In silico maturation of a three-helix minibinder against the DsbD N-terminal domain

The target is the N-terminal domain of the thiol:disulfide interchange protein DsbD from Myxococcales bacterium, a member of a family that relays reducing power across the bacterial inner membrane. The binder is a 73-residue minibinder with three helices.

Target sequence: MRQTAVFVLLSSAAALGCQSTSKASEPTARPAAAPAVTAPVSAASVPAPAAPYTVRIVPGDAAVAKPATSLIEVTPGPGFHMNKDFPTRLRLTAAPGVTLGKNELLKEDAELSDEQLRFSVAFTATTAGQTTLSALGDFSICNDTTCKLIRDEKLAWDVDVKP

Starting binder sequence: GGGSTYSYYQIYYYYYEYAYYYRKGNRRIARELRRILRRLLLQNGHSEKQAESILRQIEEEAEREQEEERRRQ

The two are predicted to dock like this:
Amino acid sequence: MRQTAVFVLLSSAAALGCQSTSKASEPTARPAAAPAVTAPVSAASVPAPAAPYTVRIVPGDAAVAKPATSLIEVTPGPGFHMNKDFPTRLRLTAAPGVTLGKNELLKEDAELSDEQLRFSVAFTATTAGQTTLSALGDFSICNDTTCKLIRDEKLAWDVDVKP
Amino acid sequence: GGGSTYSYYQIYYYYYEYAYYYRKGNRRIARELRRILRRLLLQNGHSEKQAESILRQIEEEAEREQEEERRRQ
Repeated sequence: MRQTAVFVLLSSAAALGCQSTSKASEPTARPAAAPAVTAPVSAASVPAPAAPYTVRIVPGDAAVAKPATSLIEVTPGPGFHMNKDFPTRLRLTAAPGVTLGKNELLKEDAELSDEQLRFSVAFTATTAGQTTLSALGDFSICNDTTCKLIRDEKLAWDVDVKP
Repeated sequence: GGGSTYSYYQIYYYYYEYAYYYRKGNRRIARELRRILRRLLLQNGHSEKQAESILRQIEEEAEREQEEERRRQ
């Protein structure tokens, strides 16, 4: 079951929600008959949000057949804090040549405070060289009036595995 | 502080159940679950505006999933 490499960028584009966009780019379809007649008024006319948080990933030191740890840290932006009652989790994608400690990390596997969410991703690589790890994160941040629920935040990082 | 330690697992249940019944269009059950989830969010220290923001985002996500499902039919 090999999915050809996605045209990831195209997947984004398929986020039709957002970027269907450039009217020129949508000379087809939906407005098949009537080009975008209209005011782009959906809630989706708001640009894809630069979510008010940052993600820092520390890949860590790794060597073949030695346990290693990468850190994923989410820090809320100004005025925001972590929502500690949201079902926070990290789902890891299997990678060739990598054994993961867990495929899914939950709140009890994380350090979660108002100021930061931190997951520790345990793995062991079997092949030296550069290896890419991938995950999907679910978490939530709030300011005084609004909470944002982030689901399926795509994360990817490289680890240099020493022989 | 806040509620009891076990309550965050309880609230996770309602995050998922409300989304599920909302997406299925079961308005009576969804309304009751909305009321319960809202109460739990307020008890956990969310403001009324924060709680409403969460509930609306759950609803919007569910509506998007309903729309996607209709397209496959």

The site on the target has two main parts. One is the loop from Asn83 to Thr88, with Lys107 and Glu108 on a helix beside it. The other runs from Cys142 through the loop at Asn143–Thr146 into the strand residues Cys147, Lys148, Leu149, Arg151 and Asp152. In the starting model, binder helix 1 covers the first part, largely with tyrosines, and binder helix 3 lies along the second.

Nothing here was measured in a lab: the structures are computed, and each effect is called from a structure prediction model's own confidence in the interface. Each variant below is built on the working design, the best one so far.

1. The first variant carries p.Ile11Met + p.Ser53Leu. It is much less likely to bind, by the model, so the working design stays as it was. Binder Ile11 (helix 1) packs against target Asp85. Binder Ser53 (helix 3) sits against Thr146 and hydrogen-bonds to the backbone of Cys147. In the variant, the model cannot place the binder with confidence. Leucine cannot make that side-chain hydrogen bond, a likely part of the loss, though the two swaps were not separated.

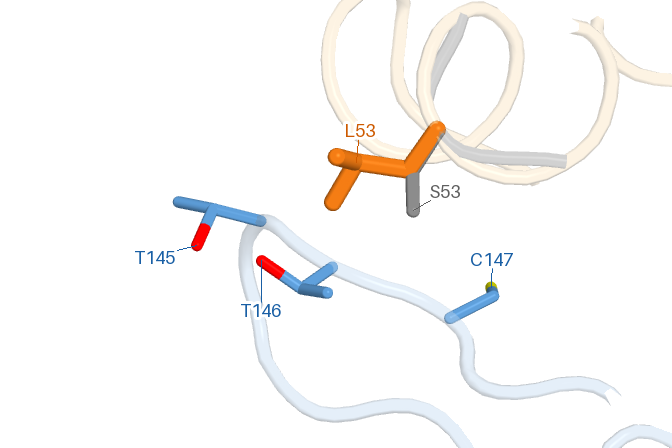
Close-up of p.Ser53Leu laid onto the earlier design's pose, with the old side chain in gray, the new one in orange and target residues Thr145, Thr146 and Cys147 in blue. These views use one predicted model apiece and draw its polar contacts as dashes; the text follows the consensus of the predictions, so the two can differ.

2. Next come p.Tyr9Glu + p.Tyr12Phe + p.Gln57Tyr + p.Glu61Arg. The calculation strongly disfavors this variant, and it is dropped. In the working design, Tyr12 packs among Asp85, Phe86, Pro87 and Lys107 and hydrogen-bonds to the backbone of Phe86; Gln57 bonds to the backbone of Cys147 and Leu149; Glu61 forms a salt bridge with Arg151; Tyr9 only grazes Glu108. No reliable pose survives. Like charges may now meet in two places, Glu9 near Glu108 and Arg61 near Arg151, but four swaps together leave the blame unassigned.

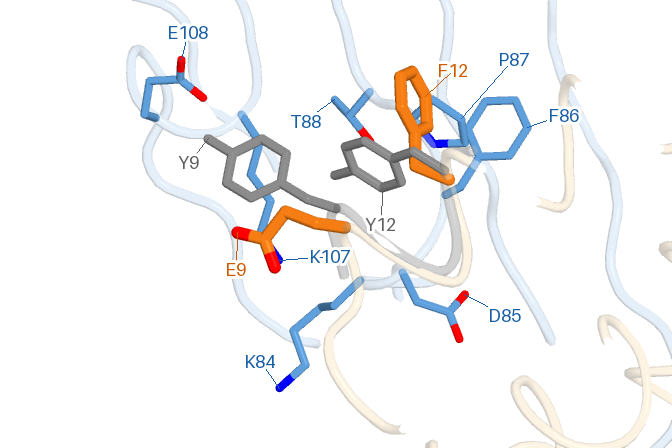
Close-up of p.Tyr12Phe and p.Tyr9Glu laid onto the earlier design's pose, near target residues Asp85, Phe86, Pro87, Lys107 and Glu108.

3. The pair p.Gln50Met + p.Ile54Tyr, both on helix 3, is expected to be a weaker binder, by a plain margin, and is not kept. Gln50 had bonded through its side chain to the backbone of Asn143; Met50 still packs on the loop but loses that bond, as a nonpolar side chain must. Tyr54 gains a hydrogen bond to the backbone of Asp85 and gives up Cys147. The pose also shifts: Tyr15 trades its bonds to Asn83 and Asp85 for one to Arg151, and Asn44 loses Asp85. The likely cost is this net loss of polar contacts.

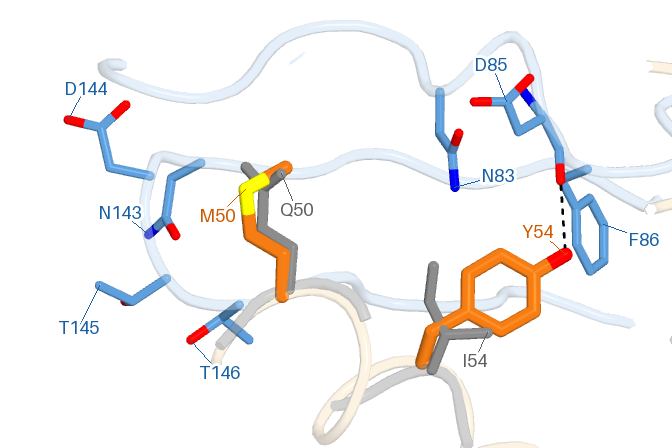
Close-up of p.Gln50Met and p.Ile54Tyr, near target residues Asp85, Asn143, Asp144 and Thr145.

4. Here p.Ser53His is tried alone. It is predicted to be very harmful, and the working design stands. Ser53 is the small residue that packs on Thr146 and bonds to the backbone of Cys147. With histidine there, the predicted placement becomes unreliable. Since this is a single swap, the effect belongs to position 53. The bulkier ring probably does not fit where serine did.

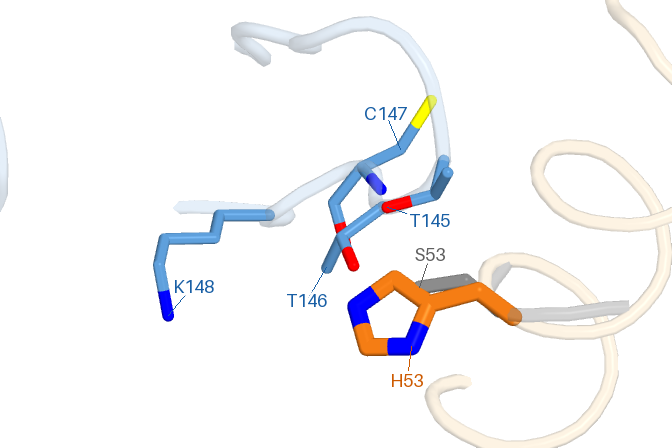
Close-up of p.Ser53His laid onto the earlier design's pose, near target residues Thr145, Thr146, Cys147 and Lys148.

5. The variant p.Tyr12Glu + p.Ile54Leu is predicted to destabilize the complex severely, and it goes no further. Tyr12 is the ring packed around Phe86 and Pro87, while Ile54 packs on Cys147 and Leu149. The model finds no dependable arrangement for the new pair. Leucine resembles isoleucine, so the more suspicious swap is Glu12, whose negative charge would lie close to Asp85; the pairing leaves that unproven.

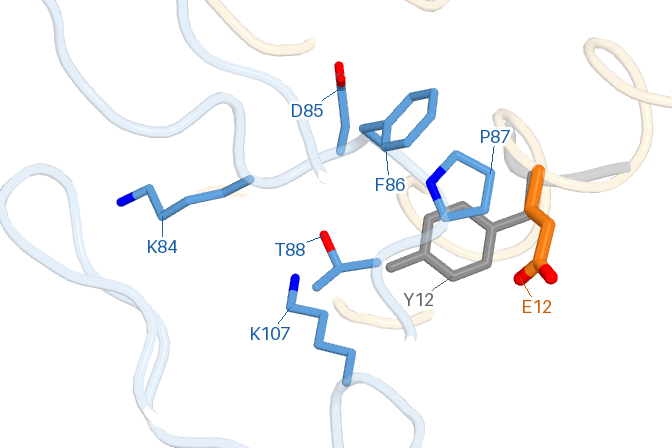
Close-up of p.Tyr12Glu laid onto the earlier design's pose, near target residues Asp85, Phe86, Pro87 and Lys107.

6. Two lysines arrive together in p.Ser47Lys + p.Ile58Lys. This variant is far less likely to bind, by the model, and is set aside. Both old residues are peripheral: Ser47, in the loop before helix 3, lightly meets Asp144, and Ile58 lightly meets Leu149. Even so, confidence in the pose collapses. A charged Lys58 is a poor match for greasy Leu149, which may contribute, but such slight contacts do not account for so large a drop.

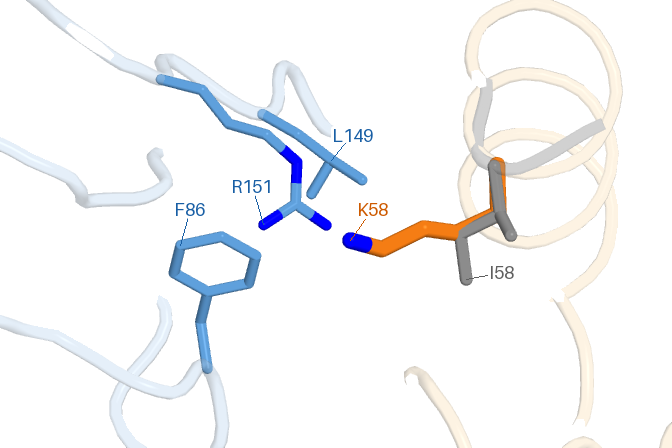
Close-up of p.Ile58Lys laid onto the earlier design's pose, near target residues Phe86, Leu149 and Arg151.

7. A single swap, p.Lys49Tyr, is expected to make a much weaker binder, and the working design is unchanged. Lys49, early in helix 3, packs on Thr145. With tyrosine the model loses its grip on how the two proteins meet. One packing contact does not explain a loss of this size; a rigid aromatic ring may simply be harder to fit here than a flexible lysine chain.

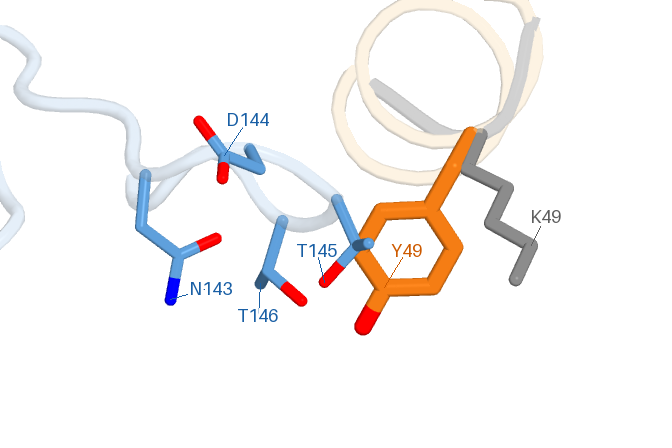
Close-up of p.Lys49Tyr laid onto the earlier design's pose, near target residues Asn143, Asp144, Thr145 and Thr146.

8. The variant p.Tyr12Gln + p.His46Phe is heavily disfavored by the calculation and is discarded. Tyr12 packs around Phe86 and Pro87; His46, in the loop between helices 2 and 3, hydrogen-bonds to Asn83 and Asp85. No trustworthy complex is predicted. Phenylalanine cannot hydrogen-bond through its side chain, so those two loop contacts would go, while glutamine offers no aromatic ring. Either swap could be responsible.

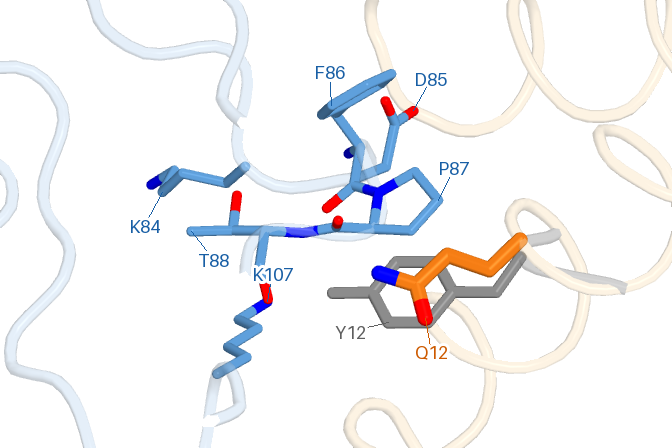
Close-up of p.Tyr12Gln laid onto the earlier design's pose, near target residues Asp85, Phe86, Pro87 and Lys107.

9. Now p.Glu17Asn, alone on helix 1. It is predicted to be helpful, by a plain margin, and becomes part of the working design. Neither Glu17 nor Asn17 holds a steady contact with the target, although the pose shifts. The contacts therefore do not explain the gain.

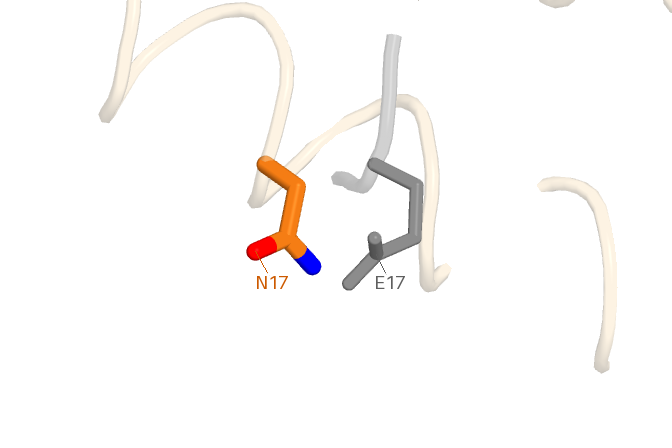
Close-up of p.Glu17Asn, with no target residue close enough to be drawn.

10. Four swaps follow: p.Tyr15Phe + p.His46Arg + p.Glu61Gln + p.Glu67Gln. The variant is predicted to be strongly destabilizing, and Asn17 remains the latest swap kept. In the working design Tyr15 hydrogen-bonds to Asn83 and Asp85 and packs on Phe86 and Pro87, and His46 bonds to the same Asn83 and Asp85. Glu61 and Glu67 have no steady contact in this pose. The variant has no confident placement. Phe15 lacks the hydroxyl needed for Tyr15's bonds, one plausible cause among four swaps.

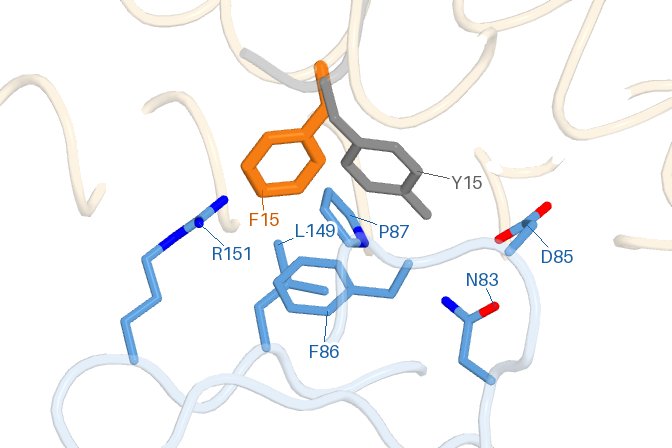
Close-up of p.Tyr15Phe laid onto the earlier design's pose, near target residues Asn83, Asp85, Phe86 and Pro87.

11. The next variant is p.Tyr12Val + p.Tyr22Arg, both on helix 1. It is more likely to bind, by the model, and both swaps are carried forward. Val12 keeps only the packing on Pro87, losing Asp85, Phe86 and the bond to the Phe86 backbone. As the pose shifts, Tyr8 picks up Asp85 and a hydrogen bond to that same backbone, while Tyr15 loses its bond to Asp85. Residue 22 touches nothing steadily before or after. Tyr8 may compensate for the lost ring; the share of each swap is unknown.

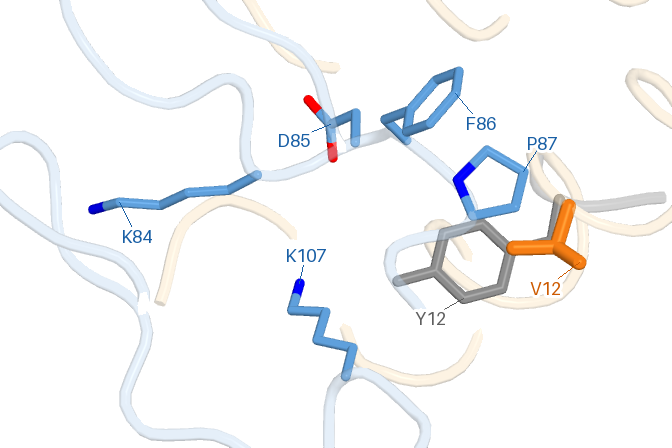
Close-up of p.Tyr12Val, near target residues Asp85, Phe86, Pro87 and Lys107.

12. Tested singly, p.Gln57Lys is expected to be a far weaker binder, and it is rejected. Gln57 packs on Lys148 and Leu149 and hydrogen-bonds to the backbone of Cys147 and Leu149. Once lysine replaces it, the predicted pose is no longer credible. A second positive charge beside Lys148 is a likely problem.

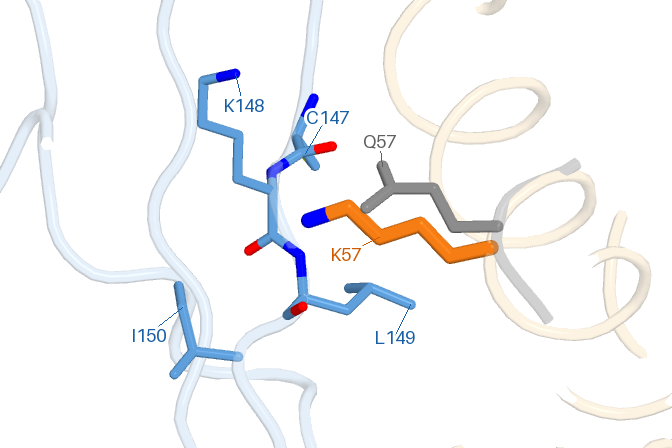
Close-up of p.Gln57Lys laid onto the earlier design's pose, near target residues Cys147, Lys148 and Leu149.

13. The variant p.Ala19Ser + p.Lys24Ile, again on helix 1, is favored by the calculation, and the working design takes both swaps. Ala19 had no steady contact, and Ser19 just brushes Arg151. Residue 24 stays clear of the target throughout. So faint a touch hardly explains the improvement.

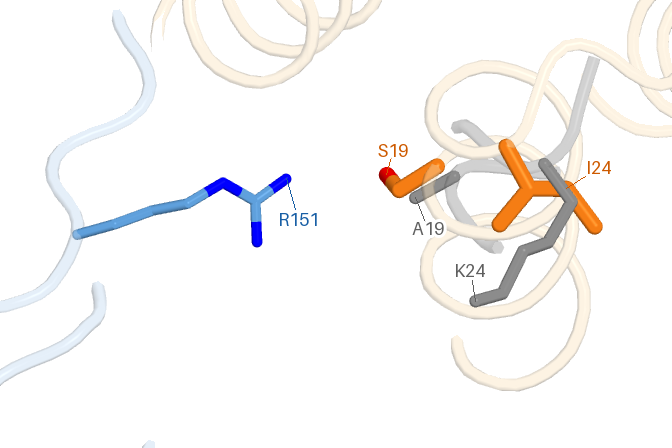
Close-up of p.Ala19Ser and p.Lys24Ile, near target residue Arg151.

14. With p.Tyr15Ile + p.His46Glu, the complex is predicted to be greatly destabilized, and the working design holds. Tyr15 now packs on Phe86 and Pro87, and His46 hydrogen-bonds to Asn83. The variant yields no pose to rely on. Isoleucine has no aromatic ring to set against Phe86 and Pro87, a possible reason, though His46 changed too.

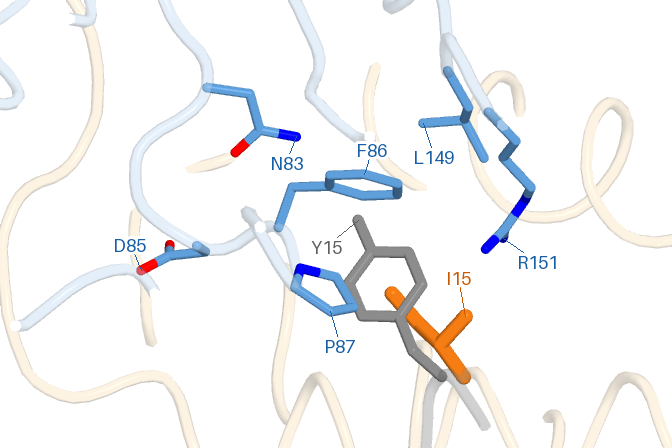
Close-up of p.Tyr15Ile laid onto the earlier design's pose, near target residues Asn83, Asp85, Phe86 and Pro87.

15. This variant joins p.Ile11Tyr + p.Tyr15Phe + p.Tyr16Asp + p.Gln57Ser. It is predicted to be severely harmful, and none of it is retained. Ile11 packs on Asp85, Tyr15 on Phe86 and Pro87, and Tyr16 on Pro87, while Gln57 packs on Lys148 and Leu149 and bonds to the Leu149 backbone. The model cannot settle on a complex. A charged Asp16 is a poor partner for nonpolar Pro87, but any of the four could matter.

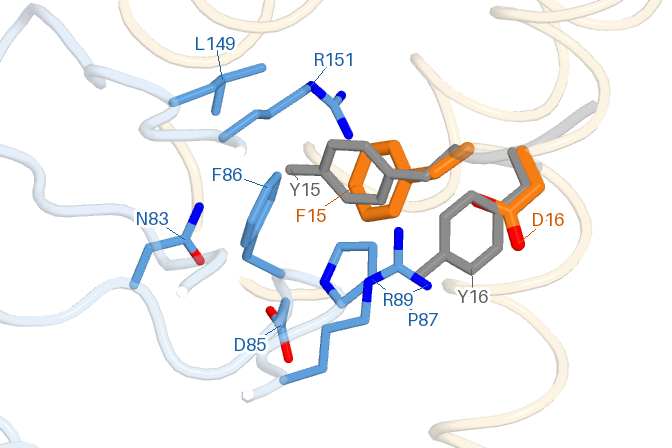
Close-up of p.Tyr15Phe and p.Tyr16Asp laid onto the earlier design's pose, near target residues Asp85, Phe86 and Pro87.

16. Last, p.Leu33Pro + p.Ala51Val + p.Glu61Tyr + p.Gln66Arg. The variant is expected to be a stronger binder, by a plain margin, and all four swaps are adopted. Only residue 61 meets the target: Glu61's salt bridge with Arg151 gives way to a tyrosine that packs on Arg151 and hydrogen-bonds to Asp152. Elsewhere, Asn44 gains packing and a hydrogen bond with Asp85, and His46 packs on Asp85 but loses its bond to Asn83. Tyrosine's ability to both pack and hydrogen-bond may help, but the gain belongs to the group.

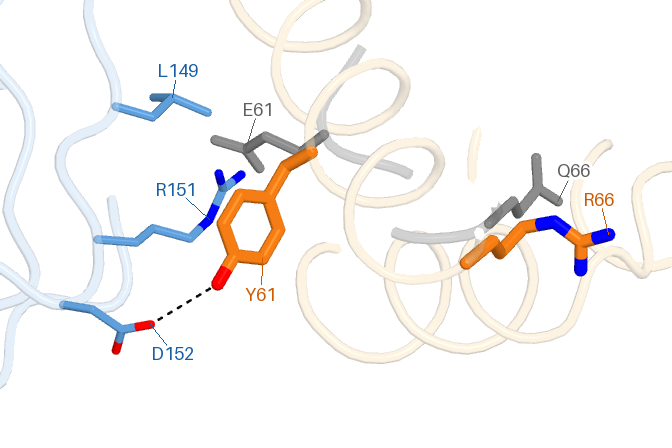
Close-up of p.Glu61Tyr and p.Gln66Arg, near target residues Leu149, Arg151 and Asp152.

This last variant is the overall best, and the model ranks it far above the starting design.

Final binder sequence: GGGSTYSYYQIVYYYYNYSYYRRIGNRRIAREPRRILRRLLLQNGHSEKQVESILRQIEEYAEREREEERRRQ

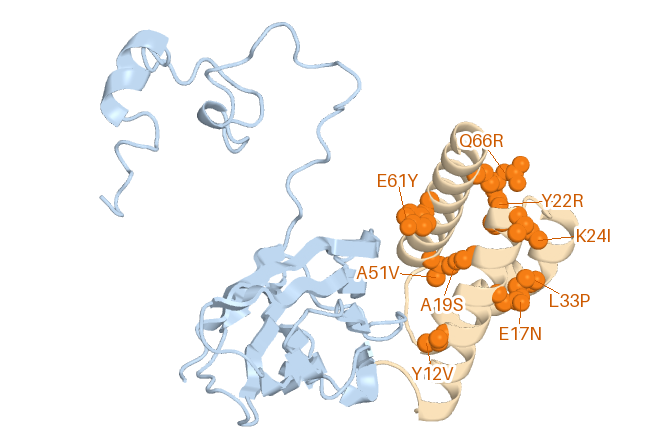
The whole final complex, with the target in pale blue, the binder in pale orange and the side chains that differ from the start shown as orange spheres.

What does this target want from a binder? The predictions favor a helix 3 that reads the Asn143–Leu149 stretch closely. Position 53 wants a small serine that can bond to the Cys147 backbone; histidine alone was very harmful. Position 57 wants a neutral glutamine, and lysine alone was very harmful. Lys49 is also best left alone, at least against tyrosine. Gln50 and Ile54 seem worth keeping for their polar and greasy contacts, though they were never tested singly.

On helix 1, the predictions favor tyrosine at 15, facing Phe86 and Pro87, and at 16, against Pro87. Position 12 accepts valine in the company of arginine at 22, whereas the glutamate and glutamine variants failed alongside other swaps. His46 is best kept near Asn83 and Asp85, since every variant that changed it fared far worse, always with partners. At 61, near Arg151 and Asp152, tyrosine came with a gain, while arginine came with a loss.

Avoid placing like charges together, or charge against Leu149 and Pro87. Finally, swaps away from the interface can matter: p.Glu17Asn helped by itself without touching the target, for reasons the contacts do not show.